# Nanobody replacements against a Roseibium thermonuclease

The target was a thermonuclease from Roseibium sp. TrichSKD4, possibly just one domain of it: MYEYKAHVTSVYDADTITADIDLGFKAALKGVKLRLYSIDAPEMRGQEKEQGRISRDWLRERILGKDVFVRTYKDQTGKYGRWLAEIYPLDDQRQSYNAMLVAEGLAKPAFYT

The starting binder was a nanobody (VHH): QVQLQESGGGLVQAGGSLRLSCAASGSTSGILDMGWYRQAPGKEREQVAGITGLGYTKYADSVKGRFTISRDNDTVYLQMNSLKPEDTAVYYCAAAKINFSSGGEITKYWGQGTQVTVSS

This is the structural model for those sequences.
């Protein structure tokens, strides 16, 4: 598990974002897609479209254009790959945005098994 | 490829306890949720419990309050307390994995199962 500072450059929906990942040593990965681990946001199309927008906008307000901490699961170090991540406010790591979205009723726990 | 290896099954008297374990190995990057299913003779396989990577859980009504699922990375556990004869079944570990290189396809993986037998 690895932790990084990242700058959020887009929020596509409440479980999919793009960020520039600070690797340290004056190195960064640009445009990394992050899938918010363990949660499932309402779809941005179809019957869930309105709820998807509400959830996306909630997250967008809090992270777009801002820095976050990213905790990744497994060694997902590809420059252009997608990452599974928890994301946290820089100034308060007691609860991830992943968990906040579920607590607010804006996403649900993801069960696929 | 993901391999799931179960352990901890066996024979126990009613009212007793067992702890099942399942470790995932192989290409474990991208494992999402994990869980336990069971199948008794003549019955359909049913989900007993599930757990996400961040610890959200769900349980079948028949096991609530008696069974506890937990997870440490890619190892999942099932603590089974107050066991009843009707809990007798083959218990299967399950994991779901996302593959980003295939456009985000989710594949389910199963263990070979471990027998739990609860005698009266």
């Amino acid at each position: 598990m690895y932790e990084y500072k990242a700058h959020v450059t887009s929020v596509y929906d409440a479980d999919t974002i793009t960020a520039d990942i600070d690797l340290g040593f004056k190195a960064a990965l640009k445009g990394v897609k992050l899938r918010l681990y363990s949660i499932d946001a309402p779809e941005m199309r179809g019957q869930e479209k309105e709820q998807g927008r509400i959830s996306r906008d909630w997250l967008r307000e809090r992270i777009l254009g801002k820095d976050v901490f990213v905790r990744t699961y497994k060694d997902q170090t590809g420059k252009y790959g997608r990452w599974l991540a928890e994301i946290y406010p820089l100034d308060d790591q007691r609860q991830s945005y992943n968990a906040m979205l579920v607590a607010e009723g804006l996403a649900k726990p993801a069960f696929y098994t | 490829q993901v391999q799931l290896q179960e352990s901890g099954g066996g024979l126990v008297q009613a009212g007793g306890s067992l702890r099942l374990s399942c470790a995932a190995s192989g290409s474990t990057s991208g494992i999402l949720d994990m869980g336990w299913y069971r199948q008794a003779p003549g019955k359909e396989r049913e989900q007993v419990a599930g757990i996400t990577g961040l610890g959200y859980t769900k349980y079948a009504d028949s096991v609530k309050g008696r069974f506890t699922i937990s997870r440490d990375n890619d190892t999942v556990y099932l603590q089974m307390n107050s066991l009843k004869p009707e809990d007798t079944a083959v218990y299967y570990c399950a994991a779901a994995k996302i593959n980003f290189s295939s456009g985000g396809e989710i594949t389910k993986y199963w263990g070979q199962g471990t027998q739990v037998t609860v005698s009266s």

Residues are numbered sequentially along each chain, without an antibody scheme. All structures and binding outcomes here came from computational prediction, and none was measured.

The site centred on target F111, Y112 and T113, the last residues of the sequence shown. Binder D33 in CDR1 lay against this tail, while CDR2 reached target Y37, S38, E86, V102 and P109, and CDR3 touched target R82, L84 and the tail. Each variant carried replacements in the binder and was compared with the parent, meaning the best design up to that point.

## D33N and I106E

With D33N and I106E, predicted binding deteriorated sharply relative to the parent. Binder D33 had hydrogen-bonded to target T113 and to the backbone of Y112 and T113, while I106 in CDR3 rested on target Y112. The variant could not be placed reliably on the target. Asparagine keeps aspartate's shape but loses its charge, and glutamate put a charge beside an aromatic ring, so either could have been responsible.

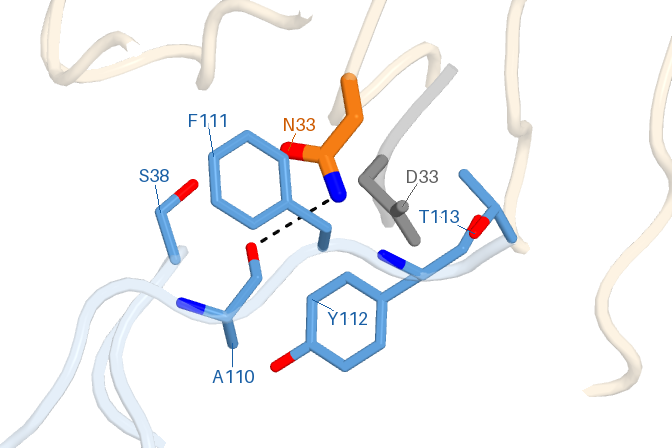
D33N near target S38 and A110 to T113, with the old side chain in gray, the new one in orange and target residues in blue. Dashes in these pictures mark polar contacts in a single prediction; some don't hold up in repeat predictions, and the text doesn't count them.

## D33I and F100L

D33I with F100L amounted to a large predicted setback. No dependable binding arrangement emerged. An isoleucine side chain cannot accept the hydrogen bonds that binder D33 made with the tail, and leucine in CDR3 offered less surface than F100 had presented to target R82 and L84.

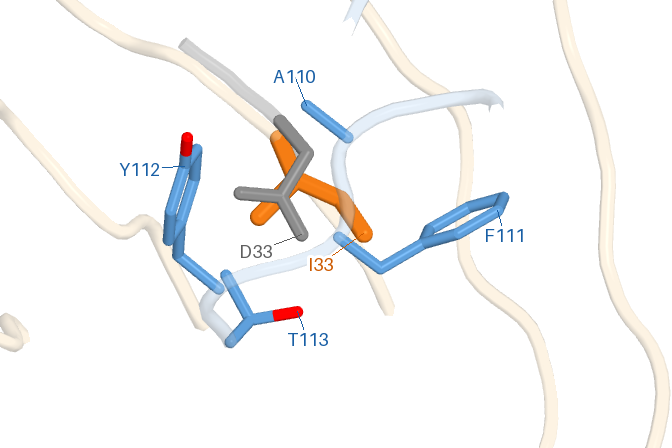
D33I beside target A110 to T113, with the variant laid onto the parent's pose.

## G50I and I51Y

The model estimated that G50I and I51Y greatly diminished binding. Both CDR2 residues had only grazed target F111, and the variant had no well-defined position on the target. The added bulk may have crowded the interface or disturbed CDR2, but such faint original contacts explained little.

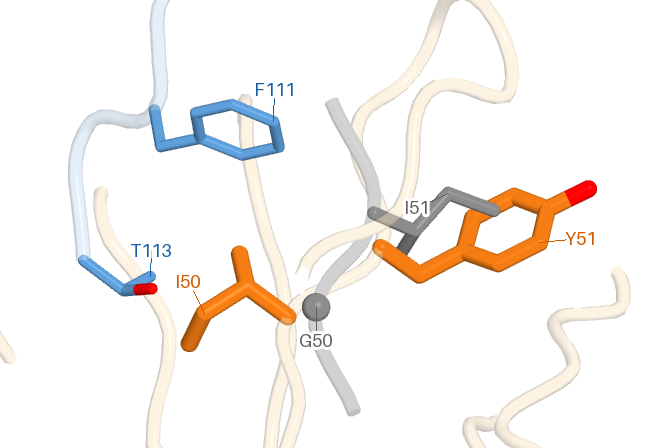
G50I and I51Y with target F111 and T113.

## T52V and L54Y

Here T52V and L54Y lowered predicted binding. In CDR2, V52 still touched target S38 and F111 but lacked the hydrogen bond that T52 had made to S38. Binder Y54 hydrogen-bonded to the target S38 backbone and reached I39, A99 and V102, giving up the leucine's contacts with target Y37 and E86. The new contacts apparently did not make up for those lost.

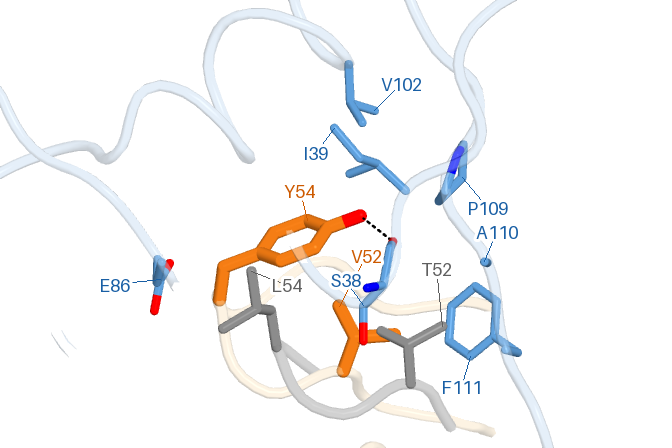
L54Y and T52V among target S38, I39, E86, V102 and P109 to F111.

## D33N and K58I

For D33N with K58I, the computed binding outlook was strongly negative. Binder K58 in CDR2 had leaned on target F111, but the variant found no convincing fit. D33N had now fared badly with different partners, which raised suspicion about removing that charge without clearing K58I.

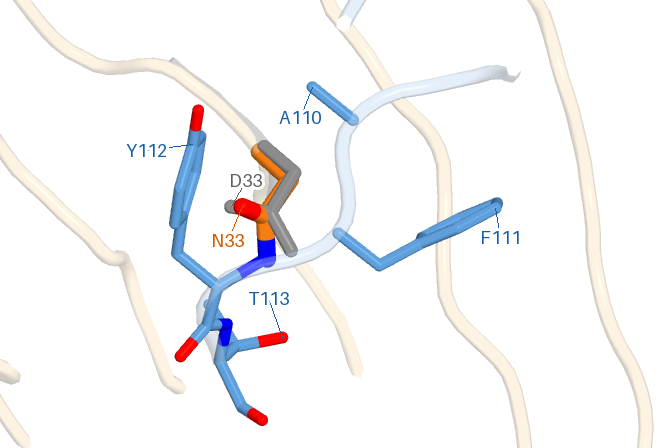
D33N beside target A110 to T113, with the variant superimposed on the parent's pose.

## D33F and Y56F

Relative to the parent, D33F and Y56F made predicted binding much worse. The variant's placement was uncertain. Y56F removed only a hydroxyl from the CDR2 ring lying over target V102 and P109. D33F was chemically more drastic, putting a bulky nonpolar ring where the target's tail had found a hydrogen-bond partner.

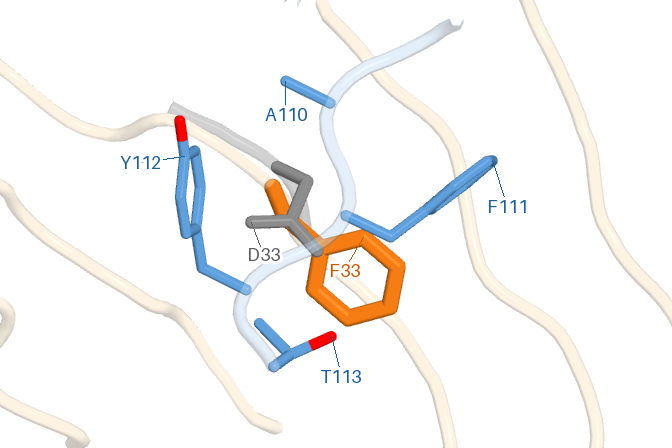
D33F near target A110 to T113, with the variant overlaid on the parent's pose.

## G50Q and F100L

G50Q with F100L was a setback in the prediction. Binder Q50 added contact with target F111 and a hydrogen bond to T113. Binder L100 kept contact with target L84 and formed a backbone-to-backbone hydrogen bond with R82, where phenylalanine had rested against that residue. The contacts did not explain the decline, and extra hydrogen bonds were evidently no guarantee of improvement.

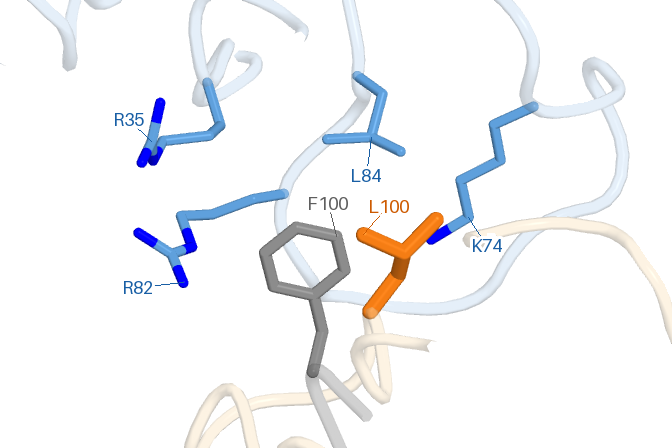
F100L with target R35, K74, R82 and L84.

## T28I and D33S

By the model's estimate, T28I and D33S weakened binding severely. Binder T28 in CDR1 had only brushed target K74, whereas D33 was central, and the variant gave no trustworthy complex. Serine can form hydrogen bonds, but it may have been too short, or too weak an acceptor, to stand in for a carboxylate.

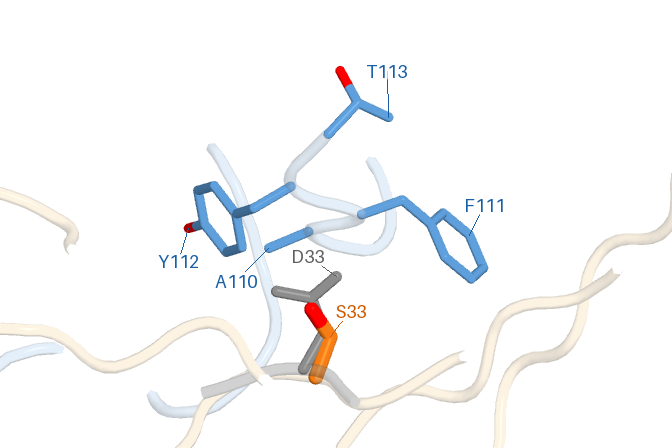
D33S next to target A110 to T113.

## T28I and D33E

Here T28I and D33E raised predicted binding, and both were carried into the new parent. Binder I28 made no lasting target contact. Binder E33 kept the hydrogen bonds to target T113 and the Y112 and T113 backbone, though it no longer rested against Y112.

The nanobody shifted on the target. Binder L32 gained contacts with target Y37 and Y73, including a backbone hydrogen bond to Y37. Binder Y37, in the framework, lost its hold on target T113, and binder L54 lost its backbone hydrogen bond to target S38.

This variant differed from the preceding one only at position 33, so glutamate was clearly favored over serine. Together with the earlier variants, that suggested the tail wanted a carboxylate. The gain over the parent, however, could not be divided between the two replacements.

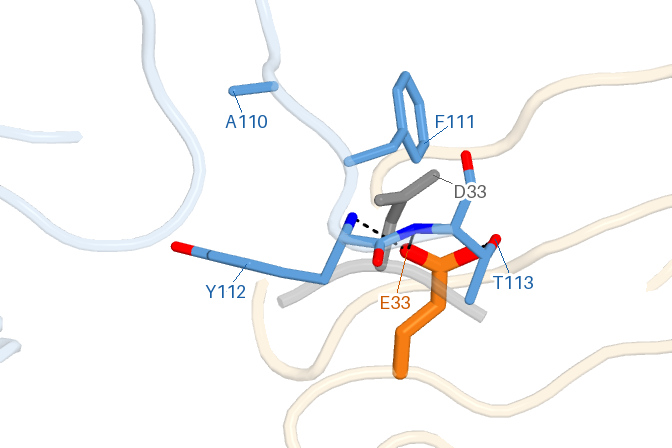
D33E next to target A110 to T113.

## T52H and K58Q

The predicted outlook for T52H with K58Q was far poorer than for the parent. In that parent, binder T52 hydrogen-bonded to target S38, and K58 both touched target F111 and hydrogen-bonded to T113. The variant could not be positioned with confidence. Histidine may have been too large between target S38 and F111, while glutamine lacked lysine's charge and reach.

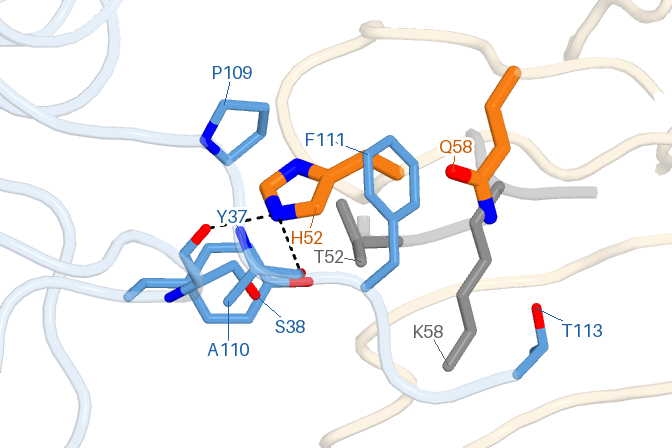
T52H and K58Q with target Y37, S38, P109 to F111 and T113.

## T52F and G53L

With T52F and G53L, modelled binding fell far below the parent's. No clear binding mode remained. Binder G53 had made a backbone hydrogen bond to target Y37, and leucine may not have suited the same turn geometry. Phenylalanine also replaced the small, hydrogen-bonding T52 with a large ring.

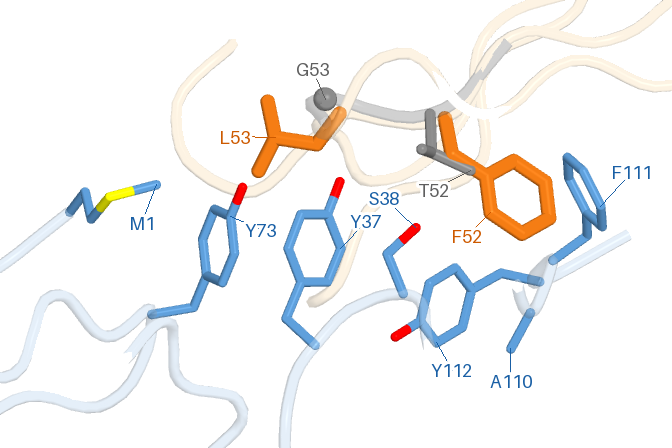
T52F and G53L laid onto the parent's pose, with target M1, Y37, S38, Y73 and A110 to Y112.

## L32D and I98L

L32D with I98L came out as a major predicted setback. Binder L32 in CDR1 had nestled among target Y37, Y73, L84 and Y112. Binder D32 kept contact with Y37 and Y112, hydrogen-bonded to Y37 and formed a salt bridge with target K74, but lost Y73 and L84. In CDR3, L98 traded the isoleucine's contact with target L84 for a backbone hydrogen bond to K74.

The nanobody also moved, losing the hydrogen bonds from G53 to target Y37 and from K58 to the target T113 backbone. The salt bridge seemed a poor exchange for the lost nonpolar contacts and original alignment.

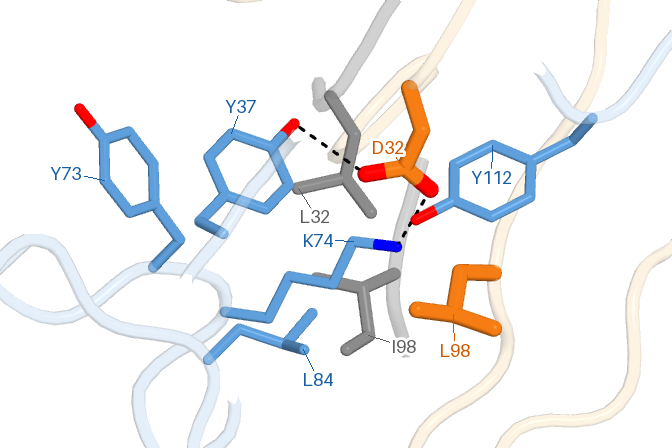
L32D and I98L among target Y37, Y73, K74, L84 and Y112.

## I31Y and T57I

The model predicted that I31Y and T57I cut binding substantially. Binder I31 in CDR1 had been at the fringe of target Y73, and T57 in CDR2 at the fringe of F111. The variant had no reliable placement, which those slight contacts did not account for.

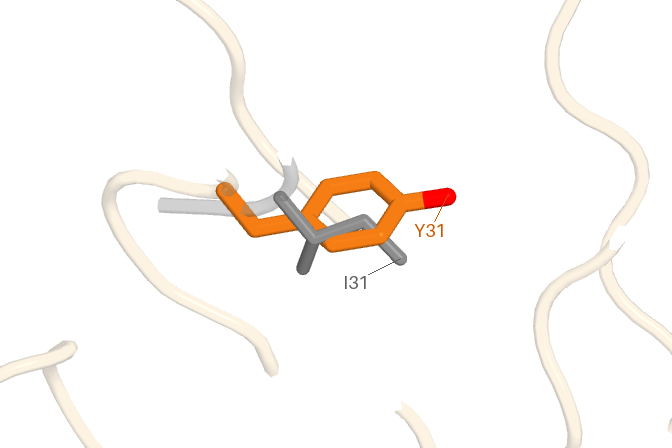
I31Y, with no target residue close enough to be drawn.

## L32Y and G50M

Here L32Y and G50M lowered computed binding steeply. The model did not settle on a complex. Tyrosine may have overfilled the space that binder L32 occupied among target Y37, Y73, L84 and Y112. Methionine, like isoleucine and glutamine before it, added bulk at binder position 50 beside target F111.

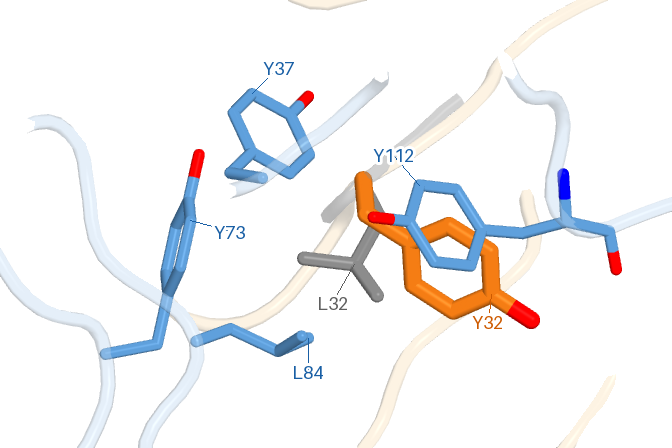
L32Y among target Y37, Y73, L84 and Y112, with the variant overlaid on the parent's pose.

## T52S and I98V

The modelled binding outlook for T52S with I98V was very unfavorable. Each replacement removed just one carbon, yet the variant lacked a credible fit. Serine retained a hydroxyl, so hydrogen-bonding ability at binder position 52 was not enough to preserve this pairing. Threonine's methyl group near target F111, or binder I98's reach to target L84, may have mattered.

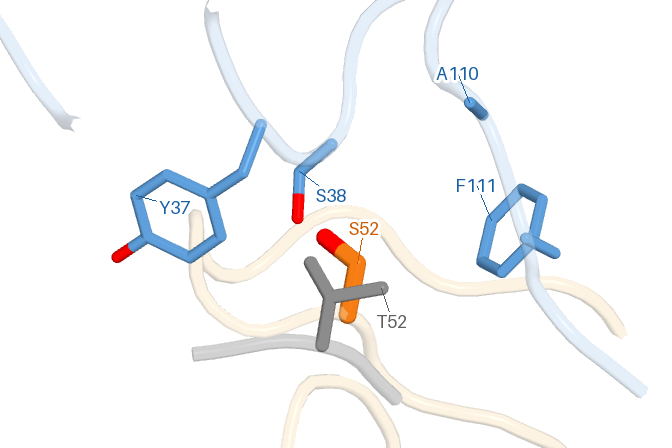
T52S with target Y37, S38, A110 and F111.

## G30M and E33F

Against the parent, predicted binding deteriorated heavily with G30M and E33F. Binder G30 in CDR1 had scarcely met target Y73, while E33 held the tail through hydrogen bonds. The variant's position was unresolved, as in every other variant without an acid at binder position 33, although G30M could also have restricted the loop.

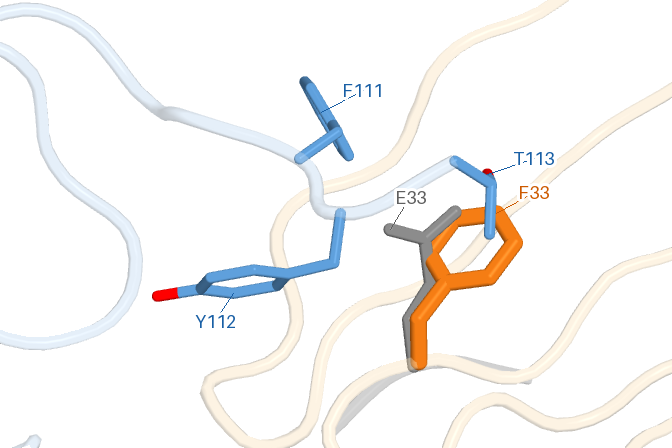
E33F beside target F111, Y112 and T113, with the variant superimposed on the parent's pose.

## L54I and Y56F

L54I with Y56F was a predicted improvement, and both replacements joined the parent. Binder I54 kept the leucine's contacts with target Y37, S38 and E86. Binder F56 retained target V102, P109 and F111 and added S38 and I39, while binder I98 lost contact with target L84.

Without its hydroxyl, the ring plausibly settled better into this largely nonpolar patch, though neither replacement was tested alone. The earlier poor result with Y56F therefore more likely reflected its partner, D33F.

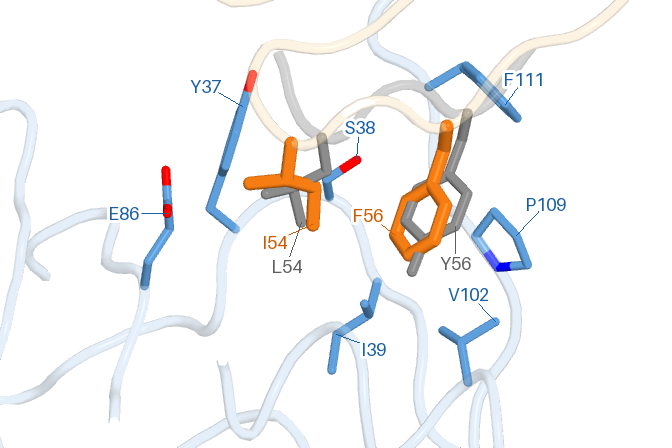
Y56F and L54I among target Y37, S38, I39, E86, V102, P109 and F111.

## L32W and I54Y

The model estimated that L32W and I54Y diminished binding by a wide margin. The variant could not be seated reliably. Large rings replaced the aliphatic side chains that had fitted on either side of target Y37. Crowding was a plausible cause, consistent with the earlier tyrosine variants at both binder positions.

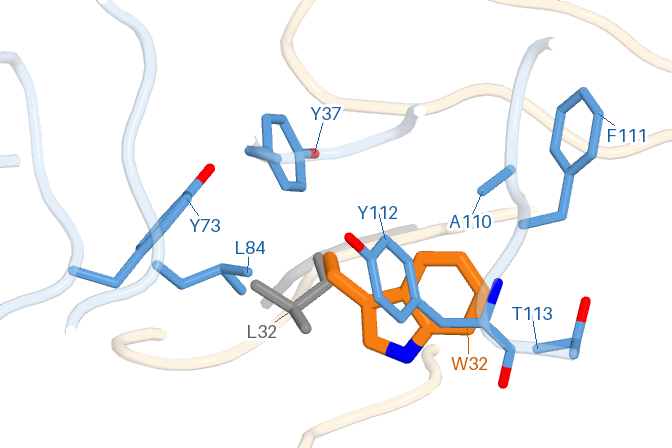
L32W laid onto the parent's pose, with target Y37, Y73, L84 and A110 to T113.

## K58N and F100L

Here K58N and F100L reduced predicted binding. Binder N58 still touched target F111 but lost lysine's hydrogen bonds to T113, probably because it was too short. In this parent, binder F100 lay against target Y73, K74 and D75, and leucine kept only Y73. A new contact between binder A96 and target Y112 apparently did not compensate.

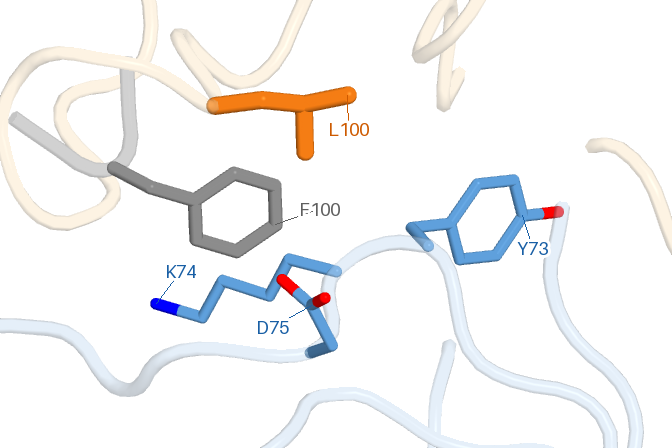
F100L with target Y73, K74 and D75.

## The resulting design

The best design carried T28I, D33E, L54I and Y56F: QVQLQESGGGLVQAGGSLRLSCAASGSISGILEMGWYRQAPGKEREQVAGITGIGFTKYADSVKGRFTISRDNDTVYLQMNSLKPEDTAVYYCAAAKINFSSGGEITKYWGQGTQVTVSS

Its predicted binding was far better than that of the starting nanobody, and the modelled interface was of moderate confidence.

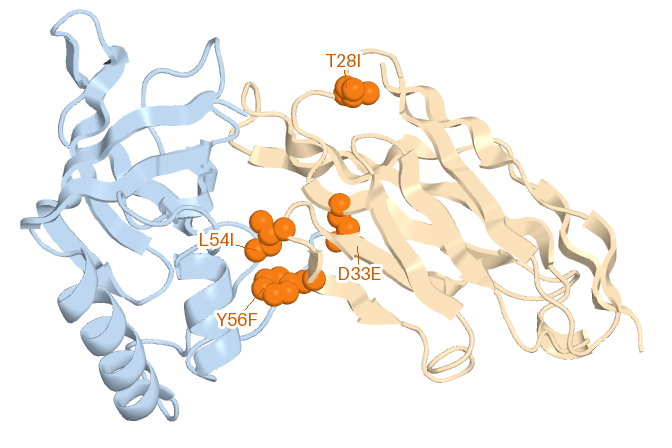
The final complex, with the target in pale blue, the binder in pale orange and side chains that differ from the start as orange spheres.

## What this target wants from a binder

Replacements were always made in pairs, so preferences at single positions remain inferences. Most consistently, the predictions favored an acid at binder position 33 to hydrogen-bond with target Y112 and T113, with glutamate in the best design. A long lysine at binder position 58 also held T113, supported by binder Q47 and K108, while binder I106 lay against target Y112.

Around that anchor, the predictions favored closely fitting nonpolar side chains: binder L32 among target Y37, Y73, L84 and Y112, binder I54 beside target Y37, S38 and E86, and binder F56 over target I39, V102, P109 and F111. They also favored keeping binder T52 between target S38 and F111, glycine at binder positions 50 and 53, and the ring of binder F100 against target Y73 to D75.

The changes to avoid, on these predictions, were a neutral residue at binder position 33, a charge or large ring at 32, tyrosine at 54, added bulk at 50, 52 or 53, and shorter side chains at 58 or 100. New hydrogen bonds or a salt bridge did not rescue variants that gave up the existing close fit.